The target is an HPF/RaiA family ribosome-associated protein from Betaproteobacteria: MQIKIQIKGLPRAAKLRRLAAHKIDLALARYAHAIQEASIRLDDINGPDRGGVDKLCCVVLRMKDNSILVIEELGSDIAQVIGRVADRLHQSVARQLSRIIGVDRNGIRPSLAASAA

The starting binder is a 124-residue nanobody (VHH): QVQLQESGGGLVQPGGSLRLSCAASGFIGPASILSWVRQAPGEGREWVSGIEMAFPKTDYADSVKGRFTIARDNVKNTLYLLMDSLKSDDTAVYYCAKSSIFSNPRDLSLIDSWGQGTQVTVSS

Numbering is sequential along each chain, not by an antibody scheme. All structures and binding effects here are computed predictions, not experimental findings.

The site lies mainly on the target's β-strands, where C58, V60, I68 and V70 form a nonpolar patch near polar S39 and charged K4, E37, R41, D43 and R62. The starting binder, which is the first running best, packs against the target with F27, P30 and A31 in CDR1, A54 and F55 in CDR2, and F102 in CDR3. From here on, residues are the binder's unless assigned to the target.

## Mutant 1

With S32A+M53L+S100T, the binder is expected to bind less tightly. Neither serine has a steady target contact, and M53 in CDR2 only grazes target Q6. The mutant cannot be placed reliably, and these sparse contacts do not explain the loss.

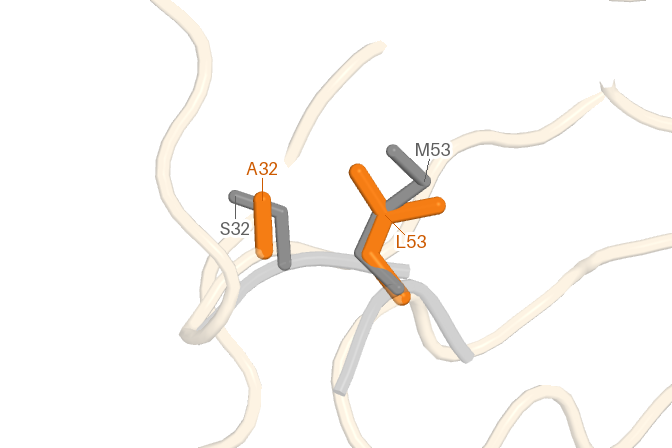
M53L and S32A, with old side chains gray and new ones orange; target residues, blue in close-ups, are too distant to appear here. Only one of the repeated predictions is pictured each time, with dashes for its possible hydrogen bonds; only those that persist from model to model count as bonds in the text.

## Mutant 2

Carrying A54E, the binder is predicted to attach less firmly. A54 makes a backbone hydrogen bond to target S39 and rests against target V60, whereas the mutant has no dependable binding geometry. Glutamate probably brings too much bulk and charge to this close, partly nonpolar contact.

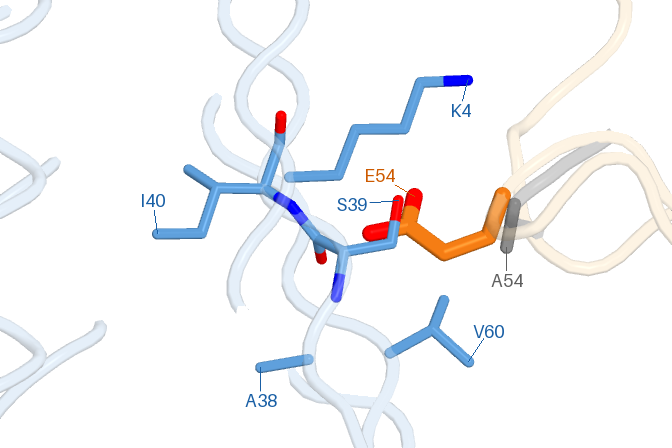
A54E overlaid on the earlier pose, with target K4, A38, S39, I40 and V60.

## Mutant 3

A31V+E52R+F102V is predicted to leave the binder less able to bind. Beforehand, A31 touches target V70, F102 covers target I68 and V70, and E52 in CDR2 forms a salt bridge with target R62. The new contacts are uncertain. Arginine at 52 would turn attraction into repulsion, a plausible cause that this combination does not isolate.

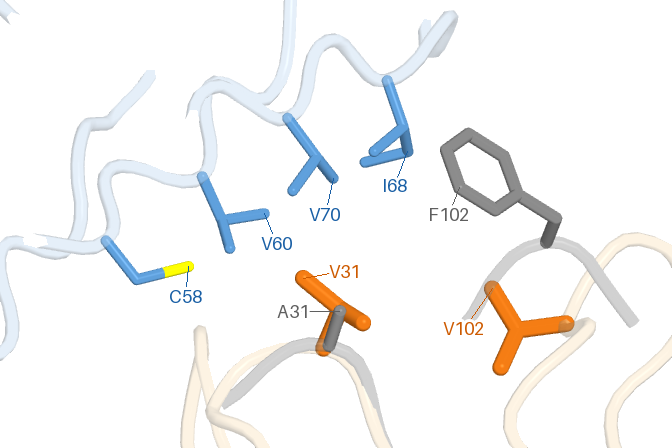
F102V and A31V overlaid on the earlier pose, with target C58, V60, I68 and V70.

## Mutant 4

Binding is modelled for P30V+A54L+F102L, which hurts it. The mutations replace P30 against target R41, C58 and V60, A54 beside target S39 and V60, and F102 over target I68 and V70. No clear complex emerges. All the replacements are nonpolar, which suggests a problem of shape or loop conformation.

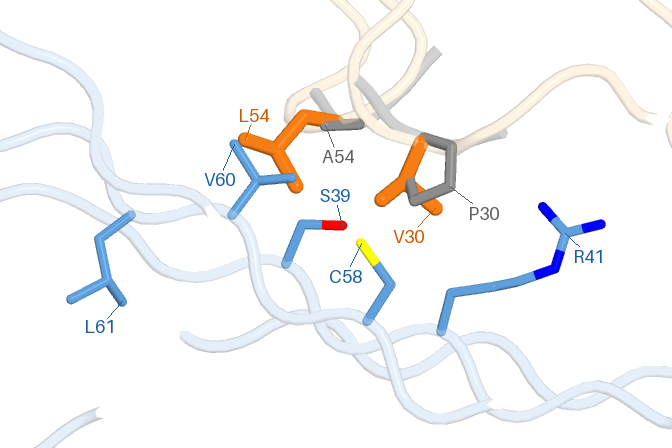
P30V and A54L overlaid on the earlier pose, with target S39, R41, C58 and V60.

## Mutant 5

Relative to the running best, F27N+F55M+P56W makes the predicted interaction weaker. F27 originally lies against target L56, F55 spans target E37, A38, S39, V60 and R62, and P56 brushes target K4. The mutant's placement is unresolved. Losing either phenyl ring or adding a bulky tryptophan could be responsible.

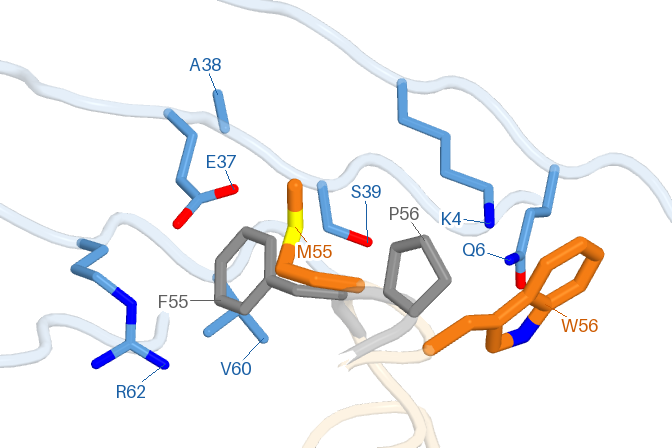
F55M and P56W overlaid on the earlier pose, with target K4, E37, S39, V60 and R62.

## Mutant 6

With I28Y+M53Q+F102M, the binder is expected to bind about as tightly, and the starting design is kept. Residue 28 in CDR1 still just reaches target R41, while Q53 loses a faint contact with target Q6. M102 retains target I68 but not V70, suggesting that the ring at 102 is dispensable.

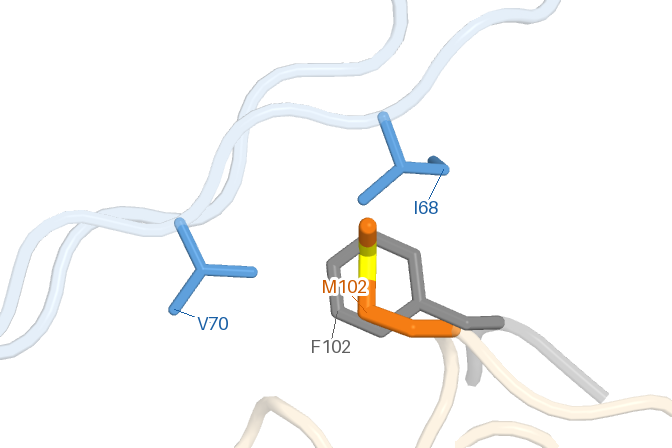
F102M with target I68 and V70.

## Mutant 7

Carrying A54G+F102M, the binder is predicted to attach less firmly. Its contacts cannot be assigned, but F102M is tolerated in mutant 6, so suspicion falls on A54G. Glycine removes the methyl group that meets target V60 and may loosen the backbone at the hydrogen bond to target S39.

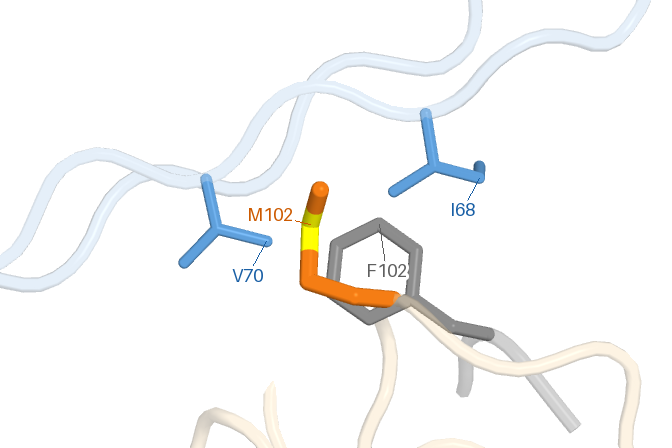
F102M beside target I68 and V70.

## Mutant 8

P56D is predicted to leave the binder far better able to bind. In CDR2, a proline that scarcely reaches target K4 becomes an aspartate that forms a salt bridge with it. The gain probably comes from giving this lysine an oppositely charged partner. P56D is carried forward in the new running best.

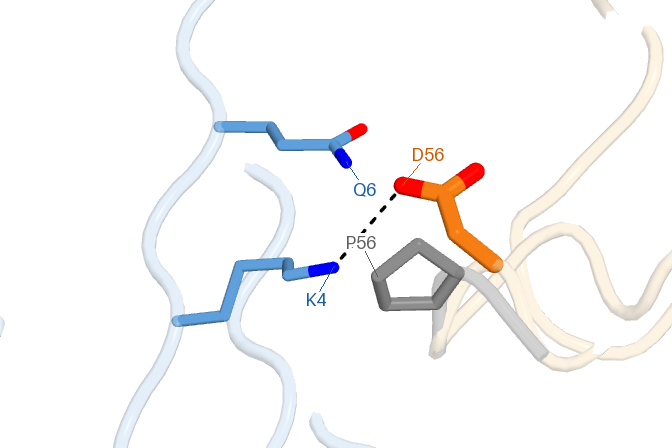
P56D with target K4 and Q6.

## Mutant 9

Binding is modelled for F27L+E52Q+F55M, which hurts it greatly. In the running best, F27 meets target I45 and L56, E52 pairs with target R62, and F55 adds a backbone hydrogen bond with target K4 to its broad packing. The mutant has no trustworthy pose. Neutralizing E52 and removing the two rings may each contribute.

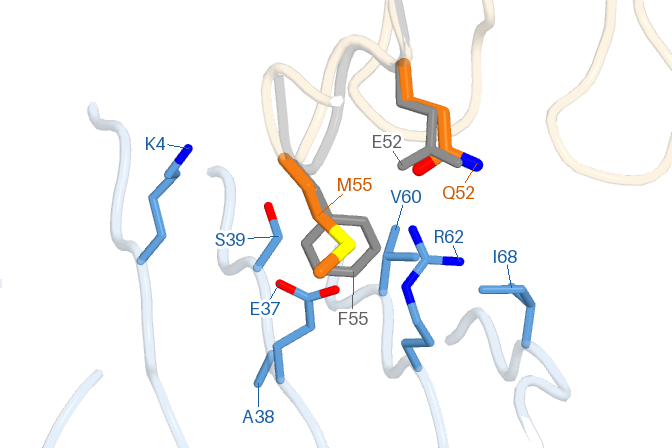
F55M and E52Q overlaid on the earlier pose, with target K4, E37, S39, V60 and R62.

## Mutant 10

Relative to the running best, I28L+F102V leaves the predicted interaction about as strong and is not carried forward. L28 skims target R41 as isoleucine does. V102 keeps target I68 but gives up target V70, while neighbouring I101 gains contact with target V60, which may compensate.

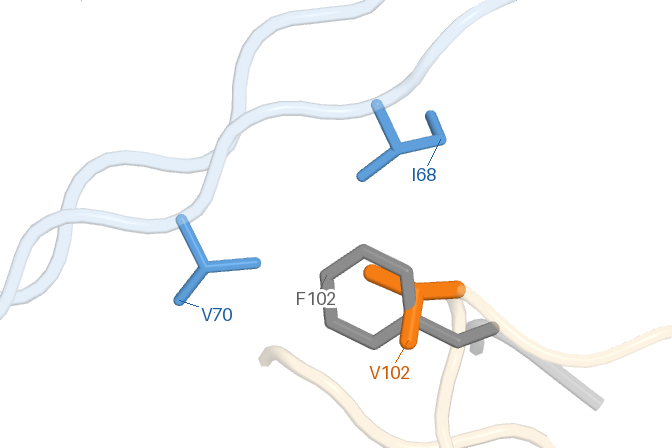
F102V with target I68 and V70.

## Mutant 11

With P30L+A54W, the binder is expected to bind far less tightly. Both original residues sit against target V60, and neither replacement can be positioned with confidence. Tryptophan probably cannot fit where A54 hydrogen-bonds to target S39, although P30L may share the blame.

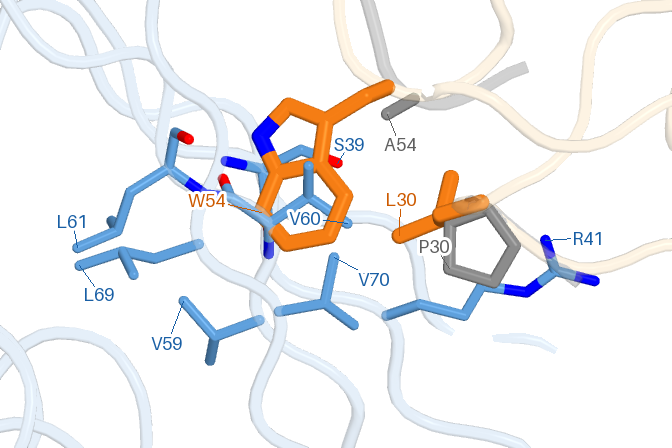
A54W and P30L overlaid on the earlier pose, with target S39, R41, V60 and V70.

## Mutant 12

Carrying A31L+F55L+F102L, the binder is predicted to attach much less firmly. The mutations enlarge the small residue against target V70 and remove the rings lying on target E37 to S39 and on target I68. The resulting interface is undefined. Because position 102 tolerates methionine and valine, the changes at 31 and 55 are the likelier causes.

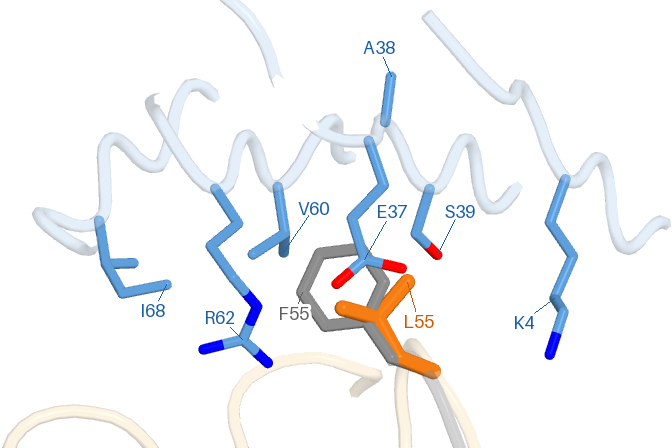
F55L overlaid on the earlier pose, with target K4, E37, A38, S39, V60 and R62.

## Mutant 13

F27R+F102T is predicted to leave the binder better able to bind. Where F27 lies against target I45 and L56, R27 forms a salt bridge with target D43, despite the nearby positive charge of target R41. T102 keeps target I68 but not V70, I101 gains target V60, and framework N74 loses its backbone hydrogen bond to target K8. The new charge pair is a plausible source of the gain, but it is not tested alone. Both mutations join the running best.

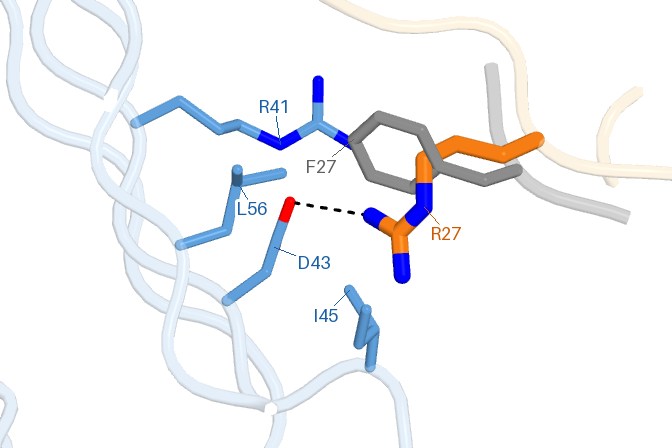
F27R with target R41, D43, I45 and L56.

## Mutant 14

Binding is modelled for F55R+I101V, which hurts it severely. F55 and I101 both cover target V60, and the mutant yields no convincing complex. Arginine would put a positive charge near target R62 and on nonpolar surface, while the shorter valine may no longer reach target V60.

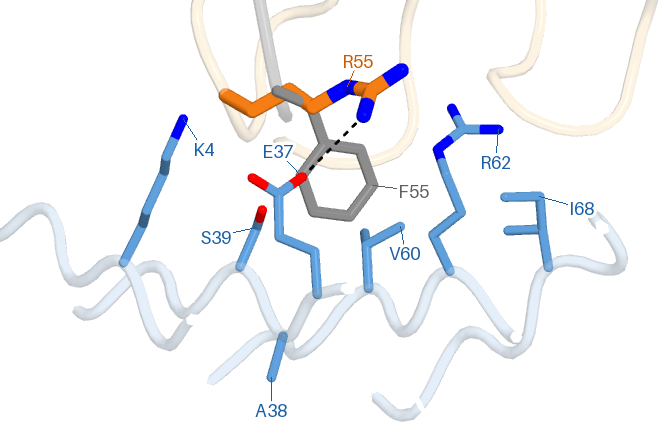
F55R with target K4, E37, S39, V60 and R62.

## Mutant 15

Relative to the running best, I28Q+A31W+I101Y makes the predicted interaction far weaker. Residue 28 stays in marginal contact with target R41, and residue 31 exchanges target V70 for target C58. Y101 meets target I68 as well as V60, while T102 loses target I68. The two large rings may crowd the nonpolar patch, but the contacts alone do not explain so large a loss.

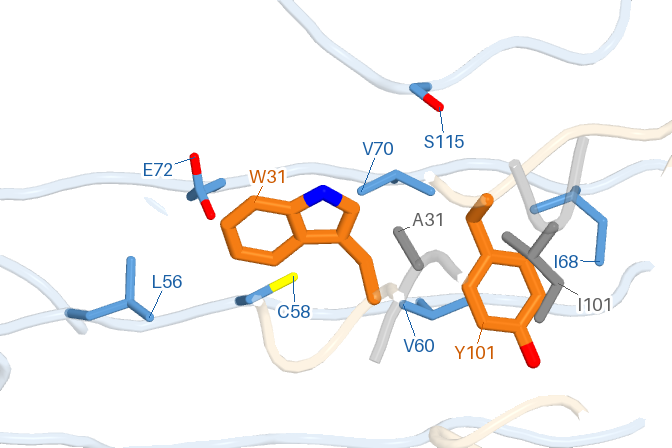
A31W and I101Y with target C58, V60, I68 and V70.

## Mutant 16

With R27K+G29S, the binder is expected to bind less tightly. K27 preserves the salt bridge to target D43 and avoids the close approach to target R41. Residue 29, also in CDR1, shifts its glancing contact from target R41 to target E72. These contacts do not account for the decline; arginine's hydrogen-bonding geometry or glycine's backbone freedom may matter.

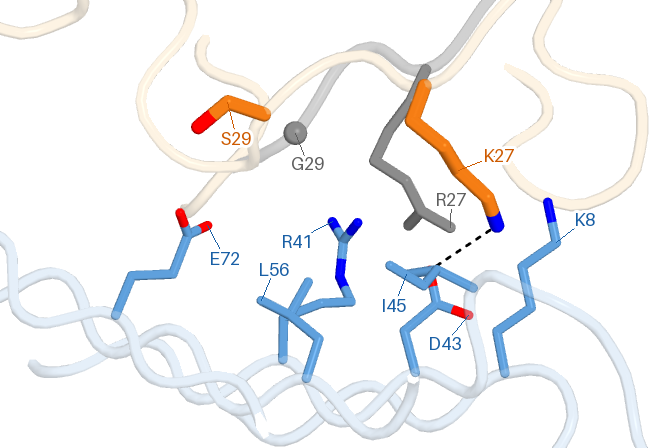
R27K and G29S with target R41, D43, I45 and E72.

## Mutant 17

Carrying P30F+M53L+S100R, the binder is predicted to attach more firmly. F30 keeps proline's contacts with target R41, C58 and V60 and extends to target S39 and I40. L53 only grazes target Q6, as R100 in CDR3 does target A117.

Elsewhere, F55 regains its backbone hydrogen bond to target K4, and I101 takes over target I68 from T102. Two like-charge approaches disappear: R27 with target R41, and framework R72 with target K4. The broader packing of F30 is a likely contributor, though no mutation is isolated. All three enter the running best.

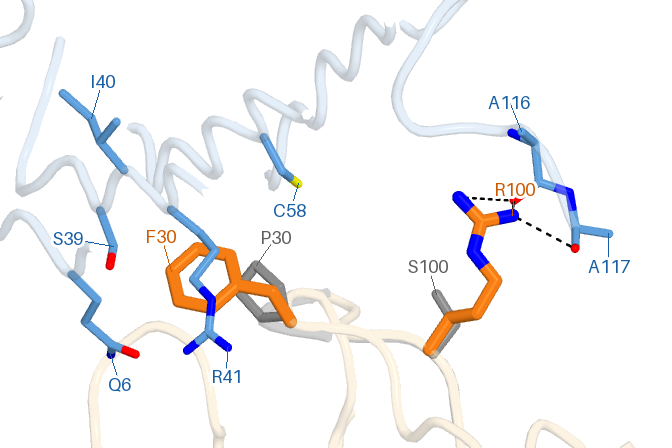
P30F and S100R with target S39, I40, R41, C58 and A117.

## Mutant 18

F55L is predicted to leave the binder far less able to bind. L55 touches only target K4 and S39, losing the backbone hydrogen bond and the packing against target E37, A38, V60 and R62. The binder shifts: F30 leaves target S39, I40 and V60 for target D43 and L56, and L53 gains a backbone hydrogen bond to target R41. The flat ring at 55 appears to anchor the interface in a way that branched leucine cannot.

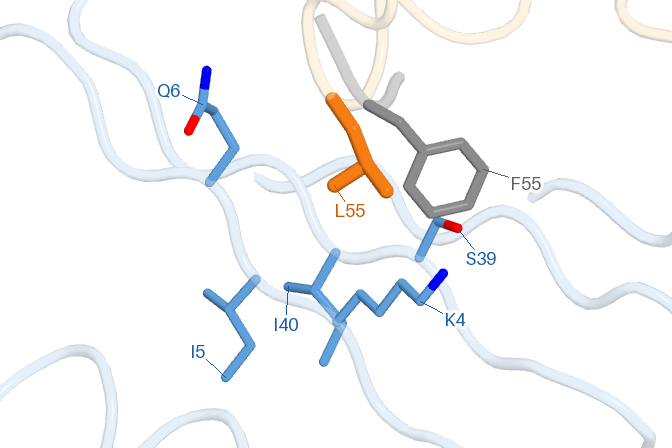
F55L with the old binder overlaid on the new pose, showing target K4, I5, Q6, S39 and I40.

## The best design and what the target favors

The best design overall is mutant 17, which carries F27R+P30F+M53L+P56D+S100R+F102T and is predicted to bind far better than the start.

Its sequence is: QVQLQESGGGLVQPGGSLRLSCAASGRIGFASILSWVRQAPGEGREWVSGIELAFDKTDYADSVKGRFTIARDNVKNTLYLLMDSLKSDDTAVYYCAKSRITSNPRDLSLIDSWGQGTQVTVSS

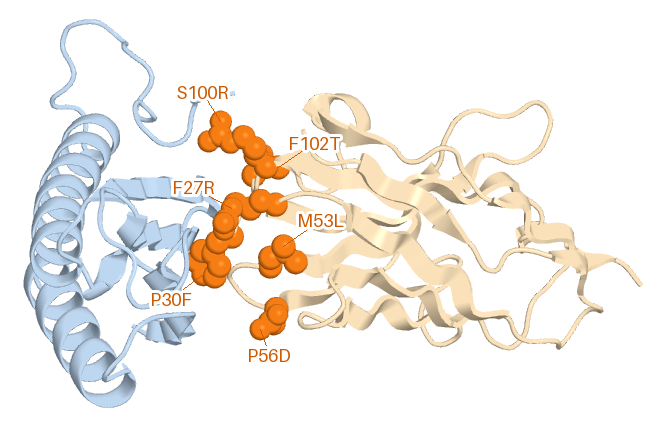
The whole final complex, with the target pale blue, the binder pale orange and side chains that differ from the start as orange spheres.

The predictions favor a nonpolar core around target V60. Phenylalanine at 55 has the clearest support, since leucine alone causes a large predicted loss. Position 54 appears to need the small side chain of alanine beside its backbone hydrogen bond to target S39. F30, A31 and I101 complete the core, although the evidence for them comes only from combined mutations.

Around the core, the predictions favor complementary charges: aspartate at 56 for target K4, glutamate at 52 for target R62, and arginine at 27 for target D43. Only the first is tested in isolation. K57 also pairs with target E37 in the final model, though it lies near like-charged target R62. Positions 28, 53 and 102 accept several side chains and seem to offer the most freedom.

The changes to avoid are replacing F55 and making A54 larger, charged or glycine. With less certainty, the predictions also disfavor removing the negative charge at 52 and adding bulk at 31.